The target was the small ribosomal subunit protein uS10m from Rhabditida.

Target sequence: MDKLYSKVNLEVRGHDKAVLRSYTTFLQTACHHLSIQCTPVEILGYIRWIQPLLRSKFVHKKYKLHYETRTYIRRMSIKNVTGSTMSTFLEYIERNIPEGVAMKVNSEEIVDLPPMIKNSMQKLIGN

Starting binder sequence: SDRDEFEEAFAVLAEDFRREGYTIYPAESADFSDPNRLRARYRGEDPNGNDIRFRASLRARSGGRSRSIEFNLYYREDGRNNRKIYRLER

Predicted starting complex, target first:
């Protein structure tokens, strides 16, 4: 029997804002072509890292060079997908992850309680 | 009581999992200070010895007219983080 995922969260991170935009557009297009219900892309901004640059052990703090690195973050979700559709979709999108982009996938499955457990719990909480 | 219901409900679920070869340790933490939201966290292992976690909650909403019990099983599969949600509402 094929699983039904209520929600699959996709979070992508990368240093190139244009690459992330292109990849999330690709994700939306893929969902559209496969008739997968998806949410709009959520643009979360970036995480900023400021790194001091020290030229030698004698560099004065007043003249330290700093540089900033940014990790941009975008999220979207797909909904109500079967396990087989999920496997096909993930294989496809994972093969197309651009260089310098990391993606995190979290799945959520709502599971009916086994009848014995369900009956016990209904008695416990009433009705 | 809601606490007794919460603990018994998880005990029933845990026994079902143990029958399938899971190991579930005693509660790692519990928070019963909010009468509208009882919570507990458990650690365990699947039959293959991989780490799992349960988060259990009993929540009352709408001034106590609506209650739900929810168990969330967190596990890793194929390099991905997954959550199974066992939910019962009244």
């Amino acid at each position: 029997m094929d699983k039904l995922y209520s929600k699959v969260n996709l979070e992508v991170r990368g240093h190139d804002k244009a690459v992330l935009r292109s990849y999330t557009t690709f994700l939306q297009t893929a969902c559209h072509h496969l008739s997968i219900q998806c949410t709009p892309v959520e643009i979360l901004g970036y995480i900023r890292w400021i790194q001091p640059l020290l030229r030698s052990k004698f560099v004065h703090k007043k003249y330290k060079l700093h540089y900033e690195t940014r990790t941009y973050i975008r999220r979207m979700s797909i909904k109500n997908v079967t396990g087989s559709t999920m496997s096909t979709f993930l294989e496809y999108i994972e093969r197309n992850i651009p260089e310098g982009v990391a993606m995190k996938v979290n799945s959520e499955e709502i599971v009916d309680l086994p009848p014995m457990i369900k009956n016990s719990m209904q008695k416990l909480i009433g009705n | 009581s809601d606490r007794d219901e919460f603990e018994e409900a998880f005990a029933v679920l845990a026994e079902d999992f143990r029958r399938e070869g899971y190991t579930i340790y005693p509660a790692e933490s519990a928070d019963f200070s909010d009468p509208n939201r009882l919570r507990a966290r458990y650690r365990g292992e699947d039959p293959n010895g991989n780490d799992i976690r349960f988060r259990a909650s009993l929540r009352a909403r709408s001034g106590g007219r609506s209650r739900s019990i929810e168990f969330n099983l967190y596990y890793r599969e194929d390099g991905r983080n997954n959550r199974k949600i066992y939910r019962l509402e009244r």

All structures and effects on binding were computed with a model, not measured.

The first mutant, A9W/V12M, ranked lower than the starting design, which remained the reference. In the binder's first helix, Ala9 had rested against target Met121 and Val12 against target Ile117. The mutant could not be placed reliably, so crowding by the larger side chains was only a possible explanation.

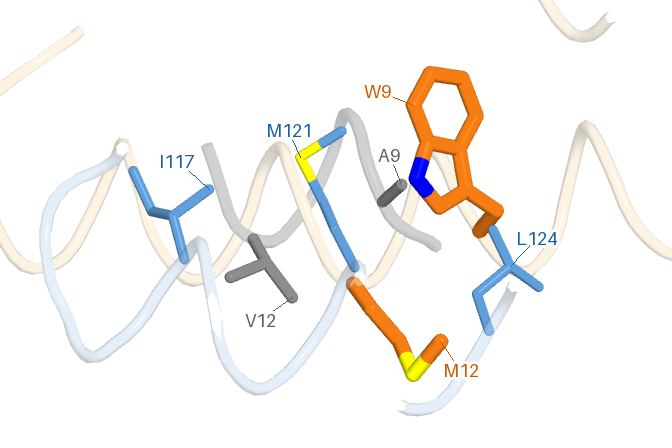
A9W/V12M beside target Ile117, Met121 and Leu124, with old side chains gray, new ones orange and target residues blue. These views use one predicted model apiece and draw its polar contacts as dashes; the description keeps to bonds found in a majority of the models.

A9V/K84A/L88F was predicted to diminish binding. On binder strand 5, Lys84 had lain against target Glu109 and Val111, while Leu88 nestled among target Lys118, Met121, Gln122 and Ile125. Trimming one and enlarging the other may have spoiled the fit, but no dependable complex emerged.

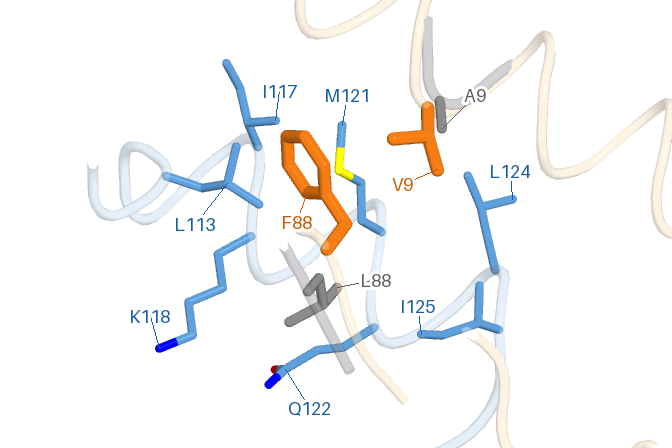
L88F and A9V overlaid on the reference pose, near target Lys118, Met121, Gln122 and Ile125.

With E5L/L13I, computed binding went up sharply, and this mutant became the reference. In helix 1, Glu5 had touched only target Leu124, whereas Leu5 also reached Ser120 and Met121. Leucine plausibly suited this largely nonpolar helical face better than a carboxylate did. Ile13 made no lasting target contact, but may have adjusted the helix, as binder Val12 gained target Pro114 and Met116.

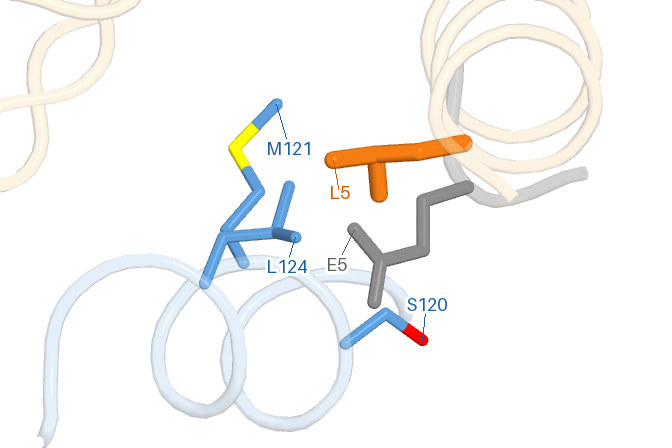
E5L with target Ser120, Met121 and Leu124, the old binder overlaid on the new pose.

A56M/I69V left computed binding essentially unchanged and was not kept. Binder position 56, on strand 3, had no persistent target contact with either side chain. On strand 4, the shorter Val69 lost target Leu124 but still met Met121 and Ile125, which apparently sufficed.

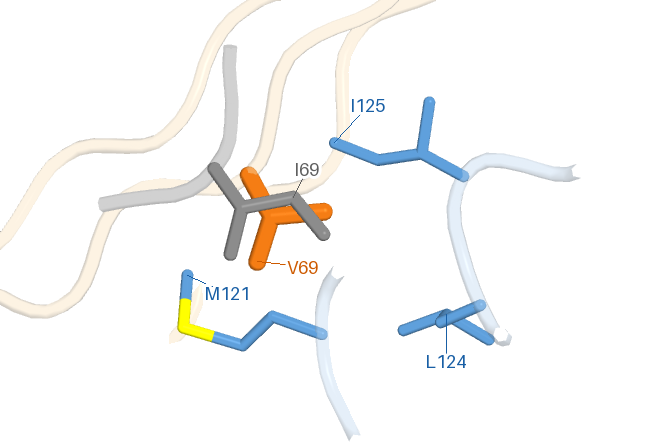
I69V beside target Met121, Leu124 and Ile125.

The modelled interface deteriorated severely with E8Y/N82T/K84Y. Binder Glu8 and Asn82 had formed hydrogen bonds to target Ser120 and Ser107, respectively, and Lys84 had leaned on the target strand. With all three replaced and the mutant's placement uncertain, no single cause stood out.

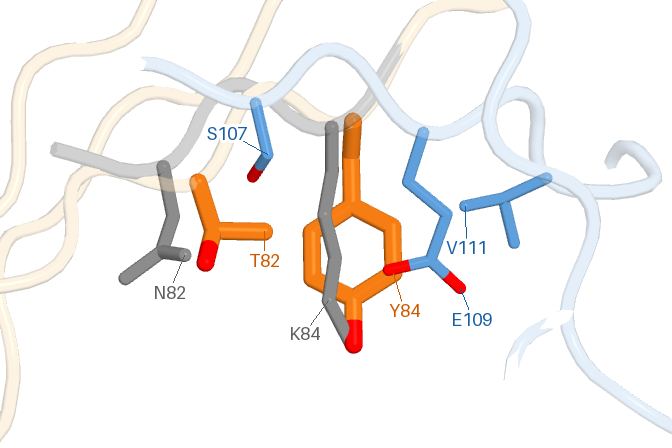
K84Y and N82T overlaid on the reference pose, with target Ser107, Glu109 and Val111.

D2S/L58H ranked far lower. Binder positions 2 and 58 only grazed the target before and after, yet binder Leu5 lost target Met121, and binder Arg80 lost its salt bridge to target Glu94. A polar histidine on strand 3 may have disturbed the binder's own packing.

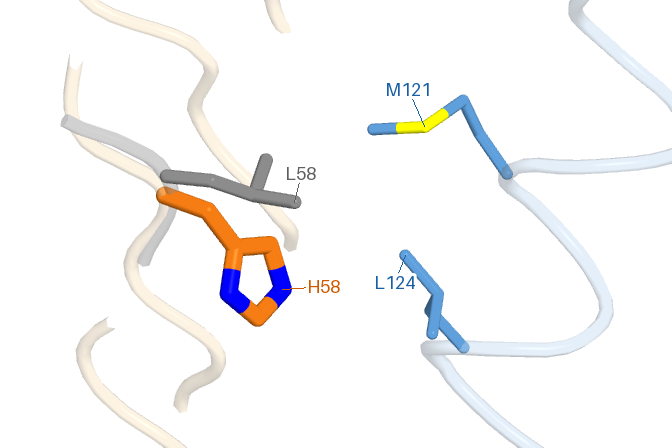
L58H near target Met121 and Leu124.

Computed binding went down with N72D/N82H. Binder residue 72, on strand 4, stayed out of regular contact, and His82 preserved the hydrogen bond to target Ser107. The contacts did not explain the decline.

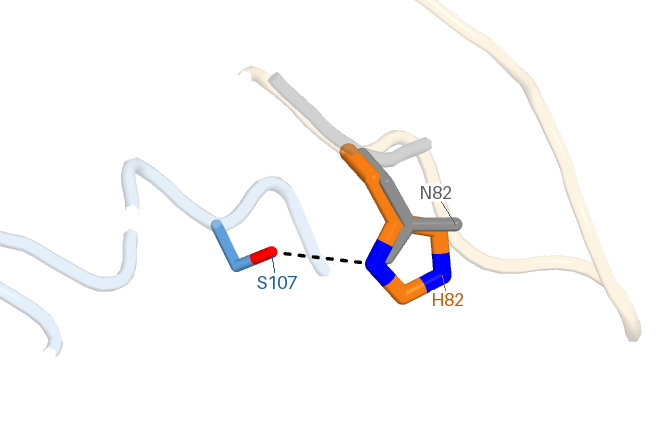
N82H next to target Ser107.

L5F/E8K/E89Q was predicted to diminish binding. Binder Phe5 kept the leucine's partners, and position 89 had been marginal to begin with. Lys8, however, gave up the glutamate's hydrogen bond to target Ser120 and its contact with Ile117, making the charge reversal a possible cause.

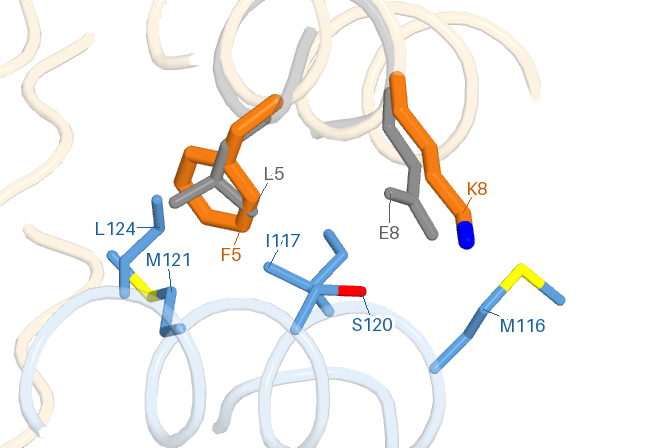
L5F and E8K facing target Ile117, Ser120, Met121 and Leu124.

With N81M/I85D, the modelled interface deteriorated greatly. Both sites lay where binder strand 5 paired with the target strand. Asp85 retained its backbone hydrogen bonds but lost the packing against target Ile110 and brought a negative charge near target Glu108. Met81 lost hydrogen bonds to target Val105 and Asn106. Either mutation could have been costly.

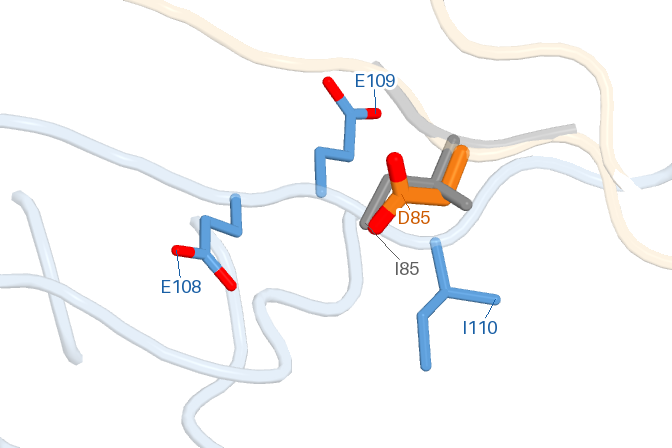
I85D beside target Glu108, Glu109 and Ile110.

F71Q/R83M ranked much lower, and its position on the target was unresolved. Binder Arg83 had formed a salt bridge with target Glu108, which methionine cannot make. Phe71 had only brushed target Met121, but may have supported the binder's core.

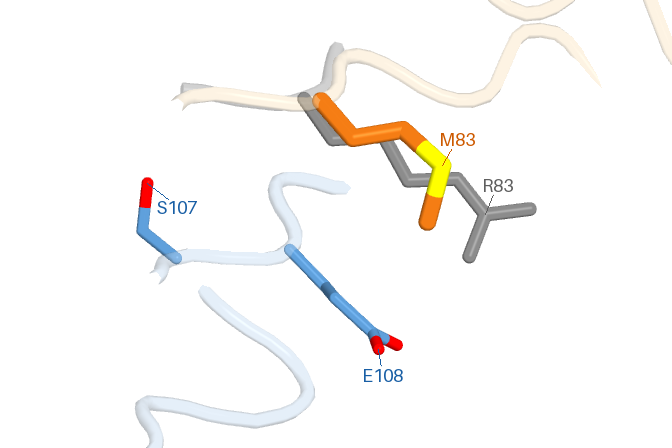
R83M with target Ser107 and Glu108.

I69V/N72D ranked level with the reference, which stayed in place. Binder Val69 still reached target Met121, Leu124 and Ile125, and Asp72 found no stable partner. This tolerance suggested that N82H had been the liability in N72D/N82H.

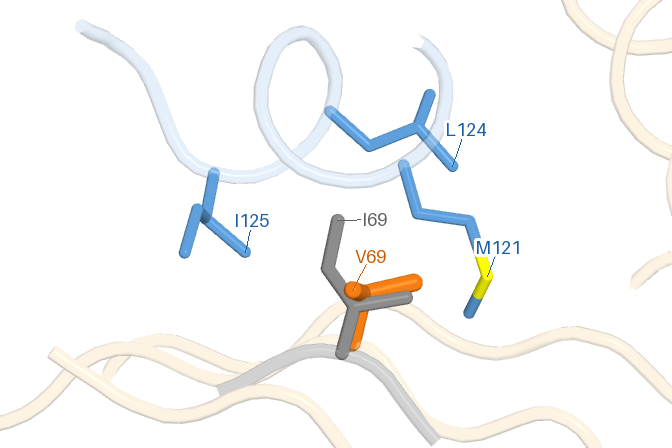
I69V among target Met121, Leu124 and Ile125.

E8M/A9Y/I69L made little difference to computed binding and was set aside. Binder Tyr9 settled against target Leu113 and Met121, but Met8 lacked the hydrogen bond to target Ser120, and Leu69 held only target Ile125. Gains and losses seemed to cancel, and a large ring at position 9 was tolerated in this setting.

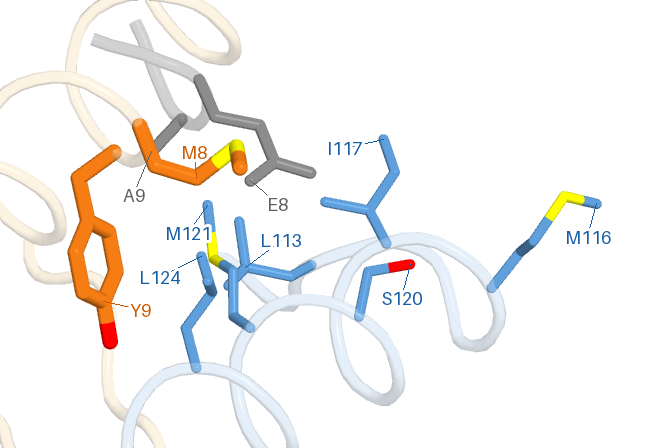
E8M and A9Y near target Leu113, Ile117, Ser120 and Met121.

Computed binding went down steeply with E8V/K84D, and no trustworthy arrangement was found. Valine could not supply binder Glu8's hydrogen bond, while aspartate at binder position 84 might have repelled target Glu109. Every mutant replacing Lys84 so far had ranked lower, though always alongside other mutations.

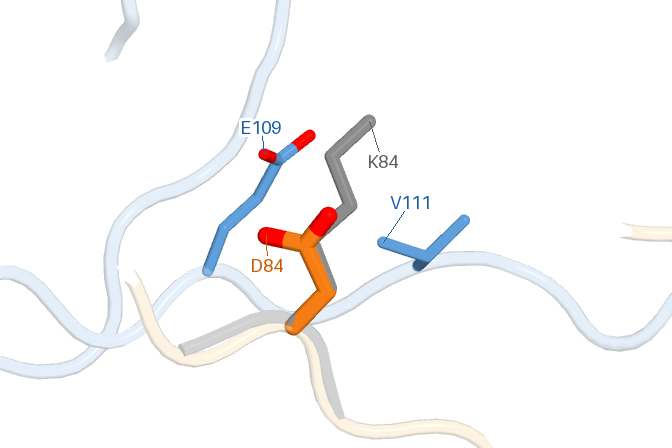
K84D overlaid on the reference pose, beside target Glu109 and Val111.

With E8Y/R67L/I69V, the modelled interface held steady and the reference was retained. Binder Tyr8 traded the hydrogen bond to target Ser120 for one to the backbone of target Met116, while Leu67 and Val69 preserved strand 4's packing. Tyr8 was therefore a less likely culprit in E8Y/N82T/K84Y.

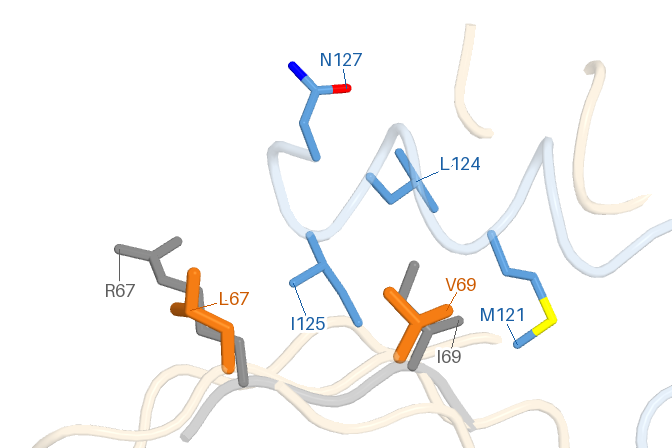
I69V and R67L with target Met121, Leu124, Ile125 and Asn127.

R80E/N81H/N82S was predicted to diminish binding strongly. Binder Arg80 had lain across target Leu90 and Val105 while pairing with Glu94, a dual role ill suited to a shorter, acidic residue. His81 kept only the backbone link to target Ser107, and Ser82 lost the asparagine's hydrogen bond to that same residue. Together these losses probably loosened the beginning of strand 5.

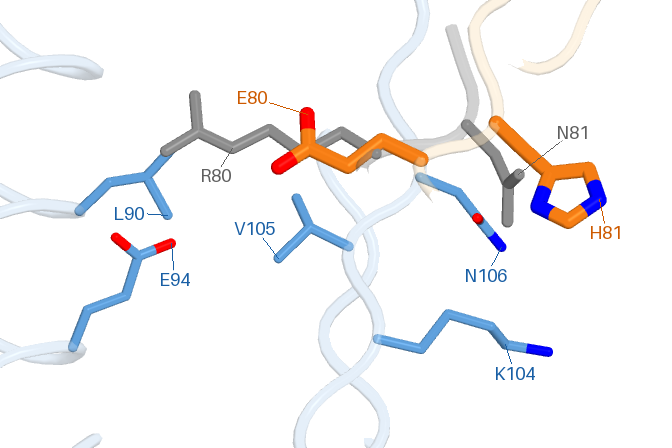
N81H and R80E near target Leu90, Glu94, Val105 and Asn106.

I69L/K84L/I85T ranked far lower and yielded no reliable bound structure. Leucine removed binder Lys84's charge near target Glu109, and threonine offered target Ile110 less nonpolar surface than Ile85 had. These seemed likelier causes than I69L, which had appeared in a neutral mutant.

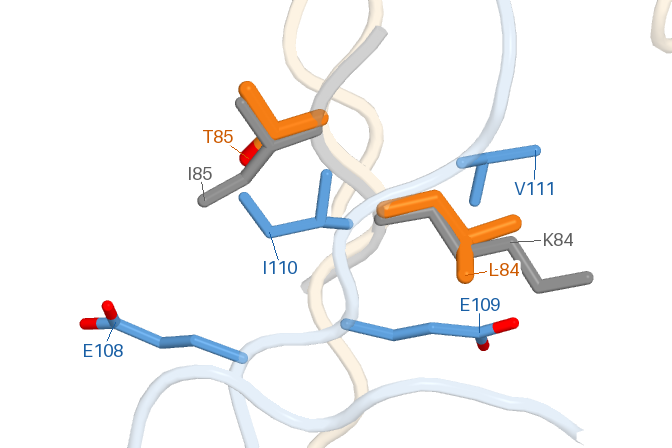
I85T and K84L overlaid on the reference pose, along target Glu108 to Val111.

D2L/I69V/R87E was predicted to boost binding greatly and became the reference. Binder positions 2 and 87 still only skimmed the target, and Val69 kept the isoleucine's partners, so their contacts did not explain the gain. Elsewhere, binder Ala9 and Ile13 now met target Ile117, and binder Tyr86 met target Leu113, hinting at a subtle repositioning. Since I69V had featured in three neutral mutants, D2L, R87E or the combination probably mattered.

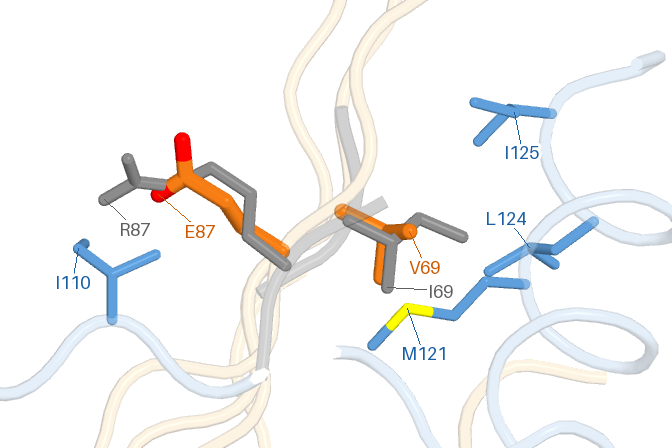
I69V and R87E with target Ile110, Met121, Leu124 and Ile125.

The modelled interface deteriorated markedly with V12I/R67A. Binder Ile12 kept the valine's partners, but Ala67 lost the arginine's packing against target Ile125 and its hydrogen bond to that residue's backbone. Leucine had been tolerated at 67, so lost bulk may have mattered more than lost charge. A contribution from Ile12 remained possible, as neighbouring Ile13 lost target Ile117.

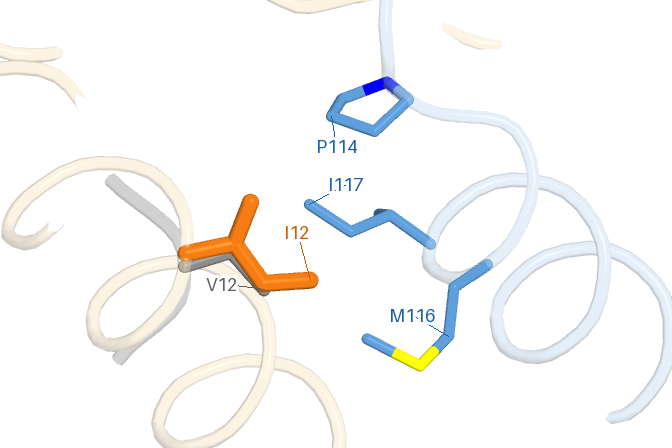
V12I beside target Pro114, Met116 and Ile117.

The best design overall carried D2L/E5L/L13I/I69V/R87E. It ranked far higher than the start and had a confidently predicted interface.

Final binder sequence: SLRDLFEEAFAVIAEDFRREGYTIYPAESADFSDPNRLRARYRGEDPNGNDIRFRASLRARSGGRSRSVEFNLYYREDGRNNRKIYELER

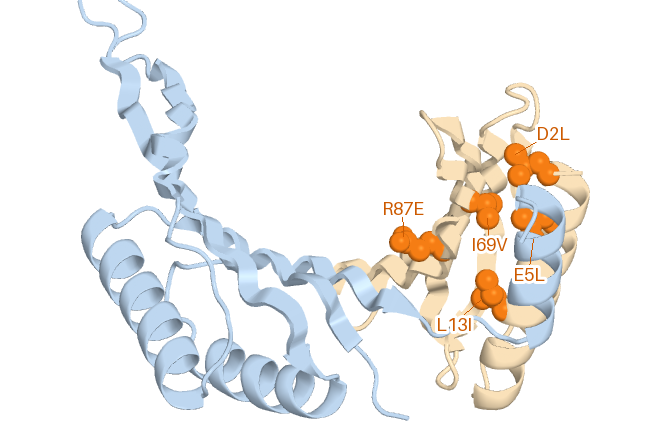
The whole final complex, with the target pale blue, the binder pale orange and side chains that differ from the start as orange spheres.

The predictions favored a binder that paired with the target's strand and covered the nonpolar face of its terminal helix. Binder Asn81, Arg83 and Ile85 supplied the backbone pairing. Around it, the preferred side chains complemented the target: basic Arg80, Arg83 and Lys84 opposite target Glu94, Glu108 and Glu109, hydrogen-bonding asparagines at 81 and 82, and nonpolar Ile85 against target Ile110.

Over target Leu113 to Ile125, the predictions favored hydrophobic side chains at binder positions 5, 9, 12, 13, 69, 86 and 88, with a residue at 67 long enough to reach target Ile125. Binder positions 8 and 69 accepted some variety. The changes to avoid, all inferred from combined mutations, were acids at binder positions 80, 84 or 85, loss of the strand's positive charges at 83 and 84, replacement of its two asparagines, lysine at 8, alanine at 67, and polar substitutes for Leu58 or Phe71.